Side-chain changes in a nanobody modelled against a Lichenicoccus roseus monooxygenase

The target is the antibiotic biosynthesis monooxygenase of Lichenicoccus roseus.

Target sequence: MLEVAVEHKAEFLEMCRLDSVGSTTSEPGCRQFDLLTSDEAPDEVVLFEVYDDKSAFDHHLTTPHYKTFAAAVERLGVKERRVRFLNRHNL

Starting nanobody, numbered sequentially rather than by an antibody scheme: QVQLQESGGGLVQAGGSLRLSCAASGSDFELNTMGWYRQAPGKQRELVAVIDDELTVYADSVKGRFTISRDNAKNTVYLQMDSLRPEDTAVYYCNALEFDDGIKEYWGQGTQVTVSS

The two are predicted to dock like this:
């Protein structure tokens, strides 16, 4: 879960969208990349990402769409409030 | 300290072409990711194109019309802009990212591109 000031939200969502599109179209190891917001918490953005394995995730971190997203997190003062790494047991 | 110097901006008619250049100086050539952003009056800054090694990212609005390339020997990134539209009118900023012990982001001063209809 990410927190972004409302005045930066439009720019941040576009960077998230470019990361999502790049991941789902150019990374065979990325299964899902959802960009979610809430009307009840307008400063919150949630990314739900699914990769085949750790190697697929490590590859994602080398991509330009990830790198521009990571730079935007720093530039816009986005706060990573909650990050969890989960294992899927239903595949 | 990295300094970025843009060049190649100017006035051009719709349908025309321009080539922007951005040279990096003052540090070394370990800049991993370089690219271009633009900002039109009254609008927020938007990503135009980014290159990292052989991988590229383009905004949807410029895909197929703009081409980013890089000369690593000169530590210079280029933006070839073809089929220009009045909507492309903006200040274009060079951007560079350095991934070391963190993320360092560098910006040029900007170069004006004006596309007349």
């Amino acid at each position: 879960m990410l927190e972004v000031a409302v005045e930066h939200k439009a720019e941040f969502l576009e960077m998230c969208r470019l990361d999502s599109v790049g991941s789902t179209t150019s990374e065979p190891g990325c299964r899902q990349f959802d960009l979610l917001t809430s009307d009840e918490a307008p400063d919150e953005v949630v990314l739900f990402e699914v990769y085949d394995d750790k190697s697929a995730f490590d590859h994602h971190l080398t991509t330009p769409h990830y790198k521009t997203f990571a730079a935007a997190v720093e530039r816009l003062g986005v706060k990573e409030r909650r990050v969890r790494f989960l294992n899927r047991h239903n595949l | 300290q990295v300094q970025l110097q843009e060049s190649g901006g100017g006035l051009v008619q719709a349908g025309g072409s321009l080539r922007l250049s951005c040279a990096a100086s003052g540090s070394d050539f370990e800049l991993n990711t370089m690219g271009w952003y633009r900002q039109a009056p009254g609008k927020q800054r938007e990503l135009v194109a980014v290159i990292d090694d052989e991988l590229t990212v383009y905004a949807d609005s410029v895909k197929g019309r703009f081409t980013i390339s890089r000369d690593n020997a000169k530590n210079t990134v280029y933006l070839q802009m073809d089929s220009l539209r009045p909507e492309d009118t903006a200040v274009y900023y060079c951007n560079a990212l350095e991934f070391d012990d963190g993320i360092k982001e560098y910006w040029g001063q900007g170069t004006q591109v004006t596309v007349s209809s």

Every structure and binding outcome described here comes from computation, not experiment.

(1) For the Asn32Glu/Glu105Trp mutant, predicted binding deteriorates relative to the starting nanobody, the initial reference. In that reference, Asn32 in CDR1 only grazes the target's Lys67, while Glu105 in CDR3 forms a salt bridge with the target's Arg75. Tryptophan cannot keep that charge pairing, but the mutant has no reliable modelled pose, and neither change can be singled out. Both are discarded.

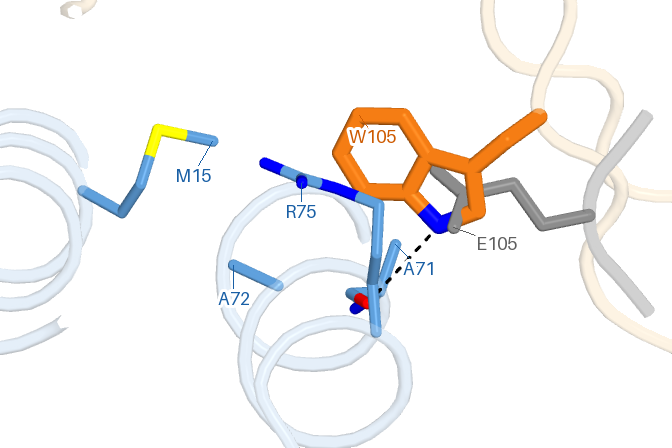
Glu105Trp beside the target's Ala71, Ala72 and Arg75, with the old side chain gray, the new one orange and target residues blue. Here and below, any dashes link polar atoms that lie close in one sampled model; a bond that most other predictions lack is treated as absent in the text.

(2) There is reason to expect that Phe99Asp/Ile103Leu/Glu105Leu makes binding much weaker. These CDR3 changes remove the ring lying against the target's Lys67, reshape the side chain touching its Ala70 and Ala71, and give up the salt bridge to its Arg75. Disturbing so much of one loop may explain why no dependable pose emerges. The reference stays.

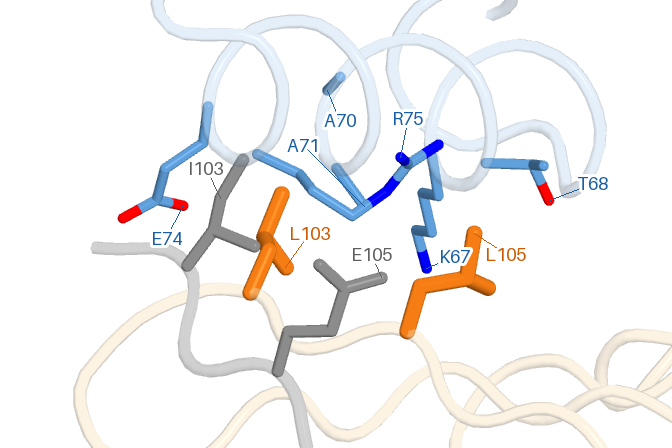
Ile103Leu and Glu105Leu near the target's Ala70, Ala71, Glu74 and Arg75.

(3) Engagement of the target by the Asp52Met/Glu54Asp/Val57Tyr mutant is predicted to intensify greatly. The pose shifts with these CDR2 changes. Asp52 touches the target's Pro64 and pairs with its Lys67, whereas the flexible, nonpolar Met52 spreads across Leu18, Pro64, His65 and Thr68. Glu54 has no lasting contact, but the shorter Asp54 rests on the target's Pro64 and hydrogen-bonds to His65. Where Val57 lies on the target's Pro64 and His65, Tyr57 meets Arg17 and Leu18 and hydrogen-bonds to Glu14.

Elsewhere, the binder's Thr33 gains a hydrogen bond to the target's Thr68, while framework Leu47 leaves the target's Met15, Leu18 and Thr68. Broader packing and new hydrogen bonds seem to outweigh the lost salt bridge, although the credit cannot be divided among the changes. This mutant becomes the reference.

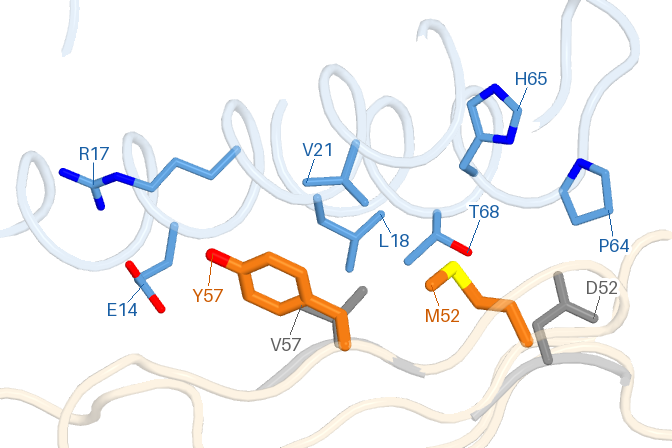
Asp52Met and Val57Tyr among the target's Glu14, Arg17, Leu18, Pro64, His65 and Thr68, with the old binder laid onto the new pose.

(4) Following Asp53Trp/Phe99Glu/Glu105Gln, the complex shows severely impaired predicted binding. In the reference, Asp53 touches the target's Pro64, Phe99 covers Pro64 and Lys67, and Glu105 pairs with Arg75. The mutant adds bulk to CDR2, exchanges a ring for a charge and neutralises the salt bridge. Its pose is too uncertain to show which matters, and it is set aside.

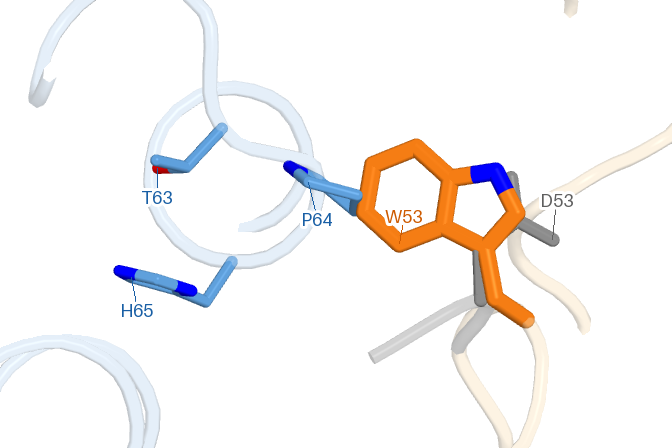
Asp53Trp near the target's Thr63, Pro64 and His65, with the mutant laid onto the reference pose.

(5) For the Thr33Ser/Leu55His/Phe99Leu mutant, modelled binding deteriorates sharply. Serine lacks the methyl group that may help Thr33 sit on the target's Thr68. Histidine is more polar than Leu55, which lies against the target's Gly22 and His65, and leucine lacks the flat face that Phe99 offers to Pro64 and Lys67. With no trustworthy pose, these remain possible causes only, and the reference is kept.

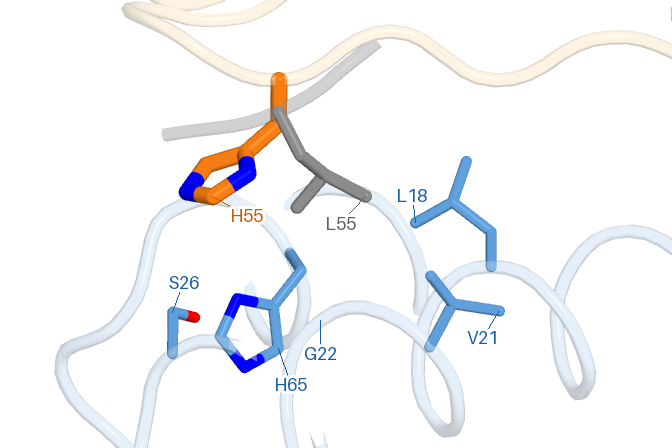
Leu55His near the target's Leu18, Val21, Gly22 and His65, with the mutant superposed on the reference pose.

(6) There is reason to expect that Glu105Trp alone makes binding stronger. The salt bridge to the target's Arg75 is lost, but the indole lies against Ala71, Ala72 and Arg75 and hydrogen-bonds to the backbone of Ala71. Small alanines plausibly leave room for a broad ring on this helix. Framework Tyr37 and Gln44 also gain hydrogen bonds, to the target's Glu11 and Glu7 backbone respectively. The contrast with mutant 1 may reflect the remodelled CDR2 or the absence of Asn32Glu. Trp105 is carried forward.

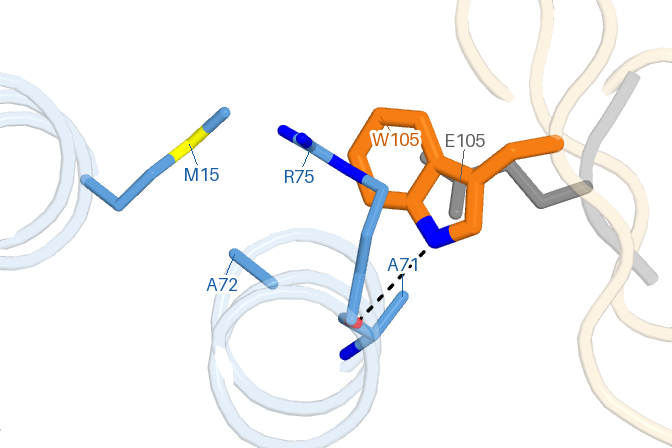
Glu105Trp with the target's Met15, Ala71, Ala72 and Arg75.

(7) Engagement of the target by the Phe99Gln mutant is predicted to wane markedly. Phe99 covers the target's Lys67 and Thr68, whereas glutamine keeps only Lys67, adding a hydrogen bond to its backbone. In CDR2, Asp54 loses the target's Pro64 and His65, and Leu55 loses Gly22. The ring therefore seems to steady the interface beyond its own site, in keeping with the poor showing of mutants 2, 4 and 5, which also lack it. Phe99 is retained.

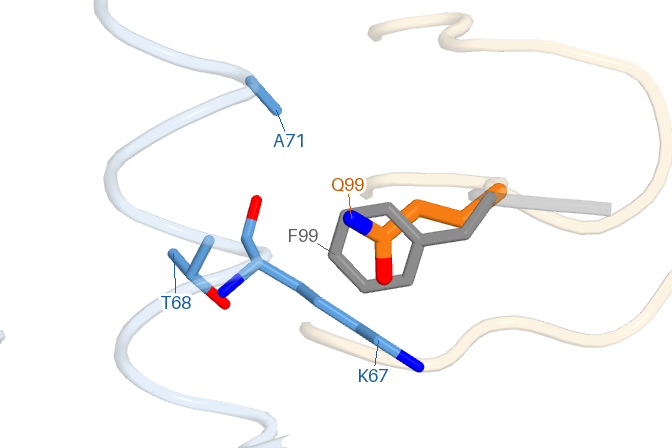
Phe99Gln beside the target's Lys67, Thr68 and Ala71.

(8) Following Tyr57Ile, the complex shows greatly impaired binding in the model. Isoleucine touches the target's Glu14, Met15 and Leu18, but forfeits tyrosine's hydrogen bond to Glu14 and its contact with Arg17. The binder's Val50 and Met52 also slip from the target's Leu18 and Thr68 respectively. Nonpolar packing alone apparently cannot replace a long ring tipped with a hydroxyl, and the reference stands.

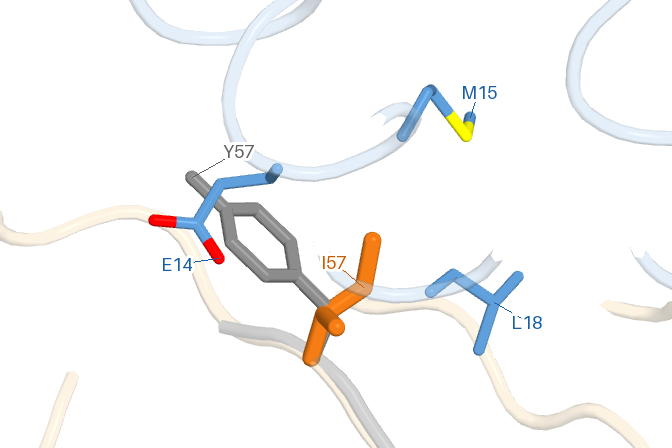
Tyr57Ile near the target's Glu14, Met15 and Leu18, with the old binder laid onto the new pose.

(9) For the Asp53Glu mutant, predicted binding persists essentially unchanged. Both acidic side chains merely brush the target's Pro64, so the extra methylene finds nothing new to hold. The change is not adopted.

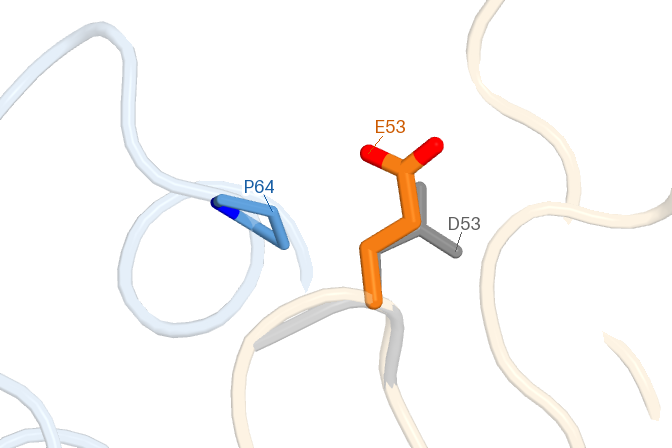
Asp53Glu next to the target's Pro64.

(10) There is reason to expect that Asp53Gln/Ala59Val makes binding stronger. Both CDR2 positions turn a glancing contact into real packing, Gln53 on the target's Pro64 and Val59 on its Glu14, although the binder's Leu47 lets go of Glu14. A neutral amide may settle on proline more readily than a carboxylate, and valine reaches farther than alanine, but neither change is tested alone. The pair enters the reference.

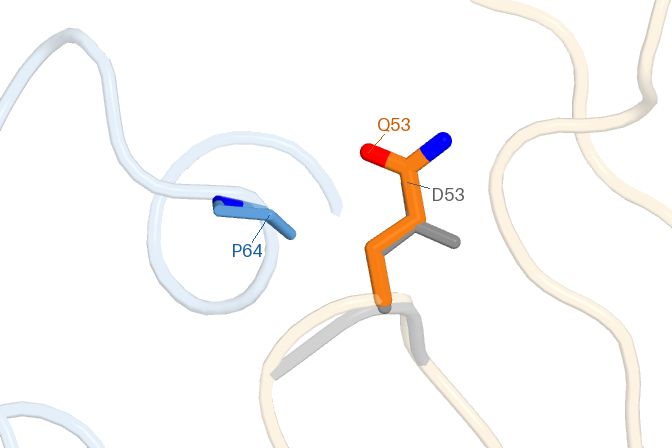
Asp53Gln alongside the target's Pro64.

(11) Engagement of the target by the Asn32Glu mutant is predicted to stay about the same. Asn32 has no steady partner, while glutamate forms a salt bridge with the target's Lys67. The target's Thr68 meanwhile gains packing from the binder's Thr33 and loses it from Phe99. The ion pair may only repay the cost of shedding water from its charges. Asn32 is kept.

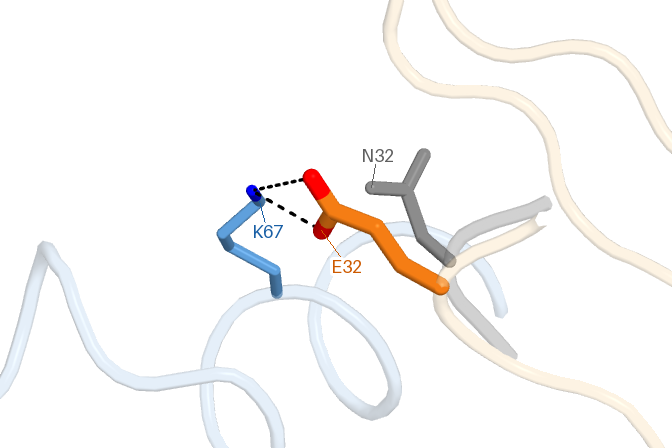
Asn32Glu and the target's Lys67.

(12) Following Trp105Ser, the complex shows impaired predicted binding. Serine makes no lasting contact, giving up tryptophan's packing on the target's Ala71, Ala72 and Arg75 and its backbone hydrogen bond. The framework hydrogen bonds from Tyr37 and Gln44 disappear too. This suggests that the gain in mutant 6 comes from the indole itself, beyond simple removal of a charge. Trp105 remains.

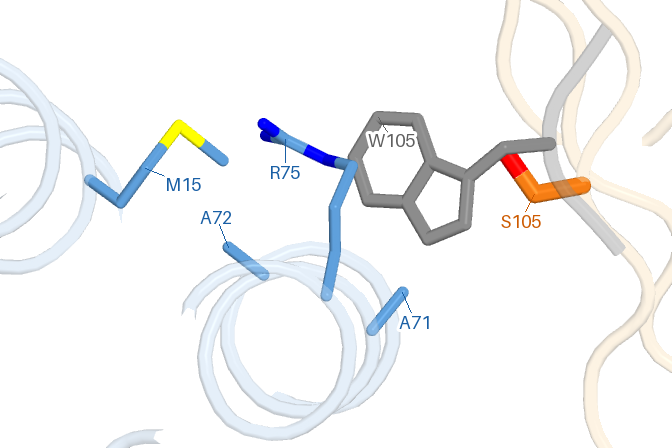
Trp105Ser near the target's Met15, Ala71, Ala72 and Arg75.

(13) For the Tyr57Asp mutant, computed binding deteriorates steeply. Tyrosine's hydrogen bond to the target's Glu14 and its packing on Arg17 and Leu18 give way to a carboxylate close to that of Glu14. Charge repulsion probably compounds the loss of the ring, and the reference is unaltered.

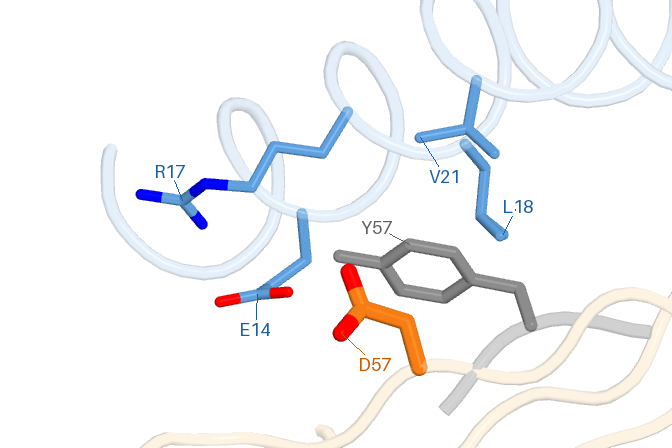
Tyr57Asp among the target's Glu14, Arg17, Leu18 and Val21.

(14) There is reason to expect that Leu97Ile makes binding stronger. In CDR3, Leu97 touches the target's Thr68 and Ala71, whereas isoleucine keeps only Ala71. The binder's Thr33 gains packing on the target's Thr68, and framework Trp107 leaves its Arg75. These contacts do not clearly explain the gain, though a beta-branched side chain might better support the base of the loop. Ile97 joins the reference.

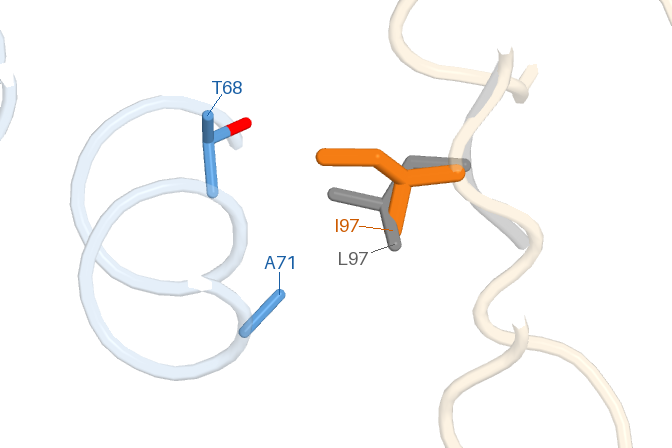
Leu97Ile beside the target's Thr68 and Ala71.

(15) Engagement of the target by the Gln53Gly/Leu55Phe/Trp105Asp mutant is predicted to wane drastically. Gly53 loses the target's Pro64, and Phe55 lies on Val21 and Gly22 where leucine meets Gly22 and His65. Asp105 restores a salt bridge to the target's Arg75, but without the indole's packing or backbone hydrogen bond. The binder's Asp54 also releases the target's Pro64 and His65. The salt bridge evidently cannot offset these combined losses, and the changes are dropped.

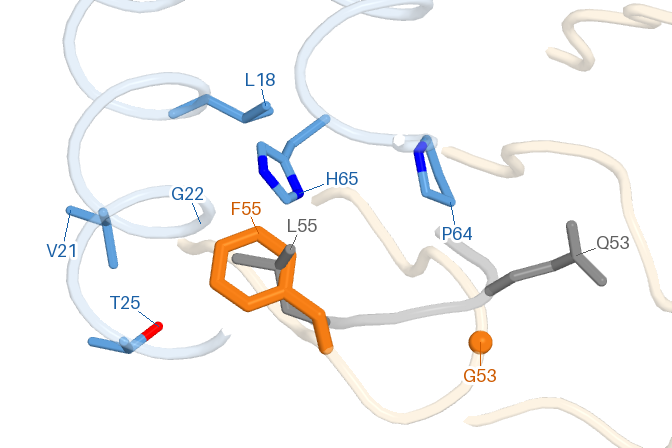
Leu55Phe and Gln53Gly near the target's Val21, Gly22, Pro64 and His65.

(16) Following Tyr57Ile, now in a reference carrying Gln53, Val59 and Ile97, the complex again shows severely impaired predicted binding. Isoleucine touches the target's Glu14 and Leu18 but loses the hydrogen bond and the reach to Arg17. New contacts from the binder's Leu47 and Val50 do not compensate, so the preference for tyrosine appears to hold in both backgrounds. Tyr57 stays.

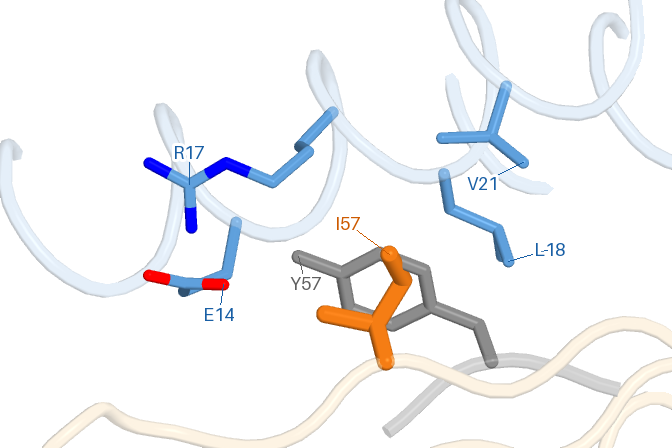
Tyr57Ile with the target's Glu14, Arg17, Leu18 and Val21.

(17) For the Asp54Gly/Leu55Asp/Ile103Leu mutant, predicted binding deteriorates greatly. Glycine removes the side chain that hydrogen-bonds to the target's His65, aspartate puts a charge where leucine meets Gly22 and His65, and Leu103 alters the shape presented to Ala71 and Glu74. No convincing pose is available to separate these effects, and the reference is kept.

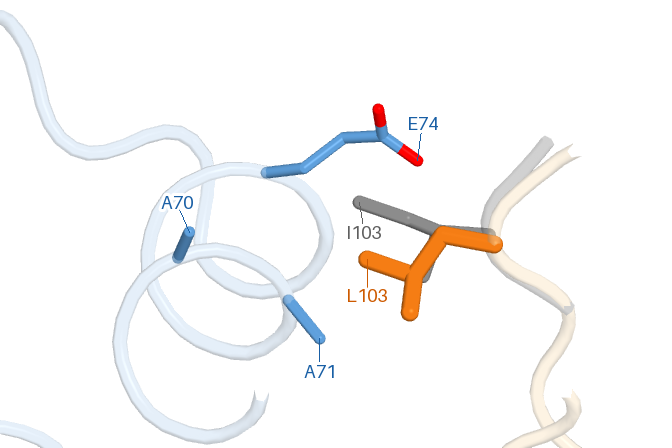
Ile103Leu near the target's Ala70, Ala71 and Glu74, with the mutant laid onto the reference pose.

(18) There is reason to expect that Asp54Trp makes binding weaker. Aspartate rests on the target's Pro64 and hydrogen-bonds to His65, while tryptophan finds no stable contact. The neighbouring Met52, Gln53 and Leu55 lose the target's Thr68, Pro64 and Gly22 respectively. A short hydrogen-bond acceptor seems to suit this site better than bulk, and Asp54 is retained.

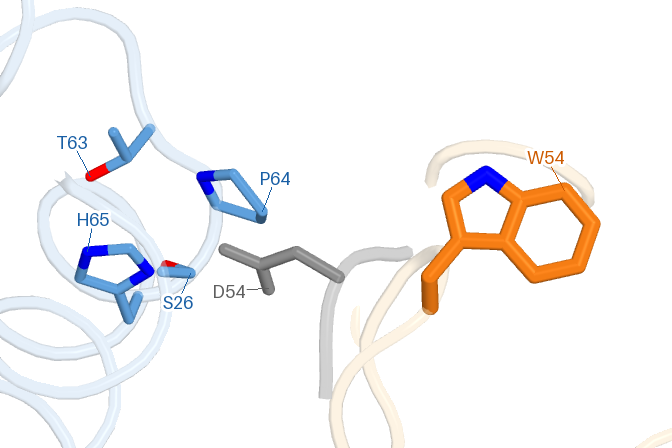
Asp54Trp near the target's Ser26, Thr63, Pro64 and His65.

The best design is mutant 14, which carries Asp52Met/Asp53Gln/Glu54Asp/Val57Tyr/Ala59Val/Leu97Ile/Glu105Trp. It has a confidently modelled interface and is predicted to bind far better than the starting nanobody.

Final sequence: QVQLQESGGGLVQAGGSLRLSCAASGSDFELNTMGWYRQAPGKQRELVAVIMQDLTYYVDSVKGRFTISRDNAKNTVYLQMDSLRPEDTAVYYCNAIEFDDGIKWYWGQGTQVTVSS

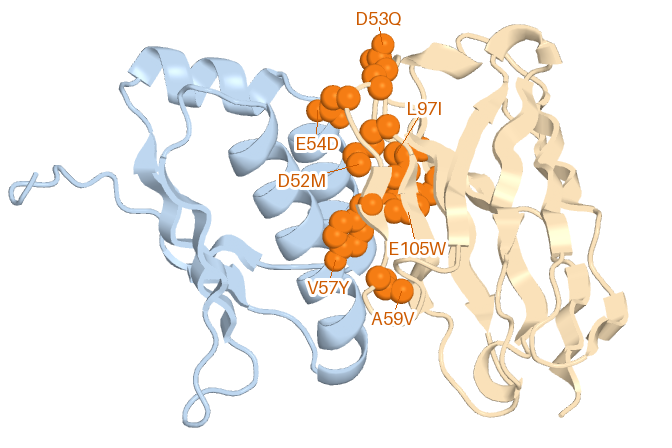
The whole final complex, with the target pale blue, the binder pale orange and side chains that differ from the start as orange spheres.

Against this largely helical site, the predictions favor broad packing supported by well-placed hydrogen bonds. Single changes give the clearest guidance. The binder does best with tyrosine at 57, facing the target's Glu14, Arg17 and Leu18; phenylalanine at 99, over Lys67 and Thr68; and tryptophan at 105, against Ala71 and Arg75, at least once CDR2 is remodelled. The models also prefer aspartate at 54, by the target's His65, and isoleucine at 97, by its Ala71. Methionine at 52, spanning the target's Leu18 and Pro64, is favored only as part of a combined change, as are glutamine at 53 and valine at 59. The binder's Thr33, Leu55 and Ile103 seem worth keeping, though none is varied alone.

The predictions disfavor losing any of the rings at 57, 99 and 105, placing an acid beside the target's Glu14, or putting tryptophan's bulk at 54. Salt bridges to the target's Lys67 and Arg75 bring little predicted benefit here, and the models do not favor trading aromatic packing to obtain one.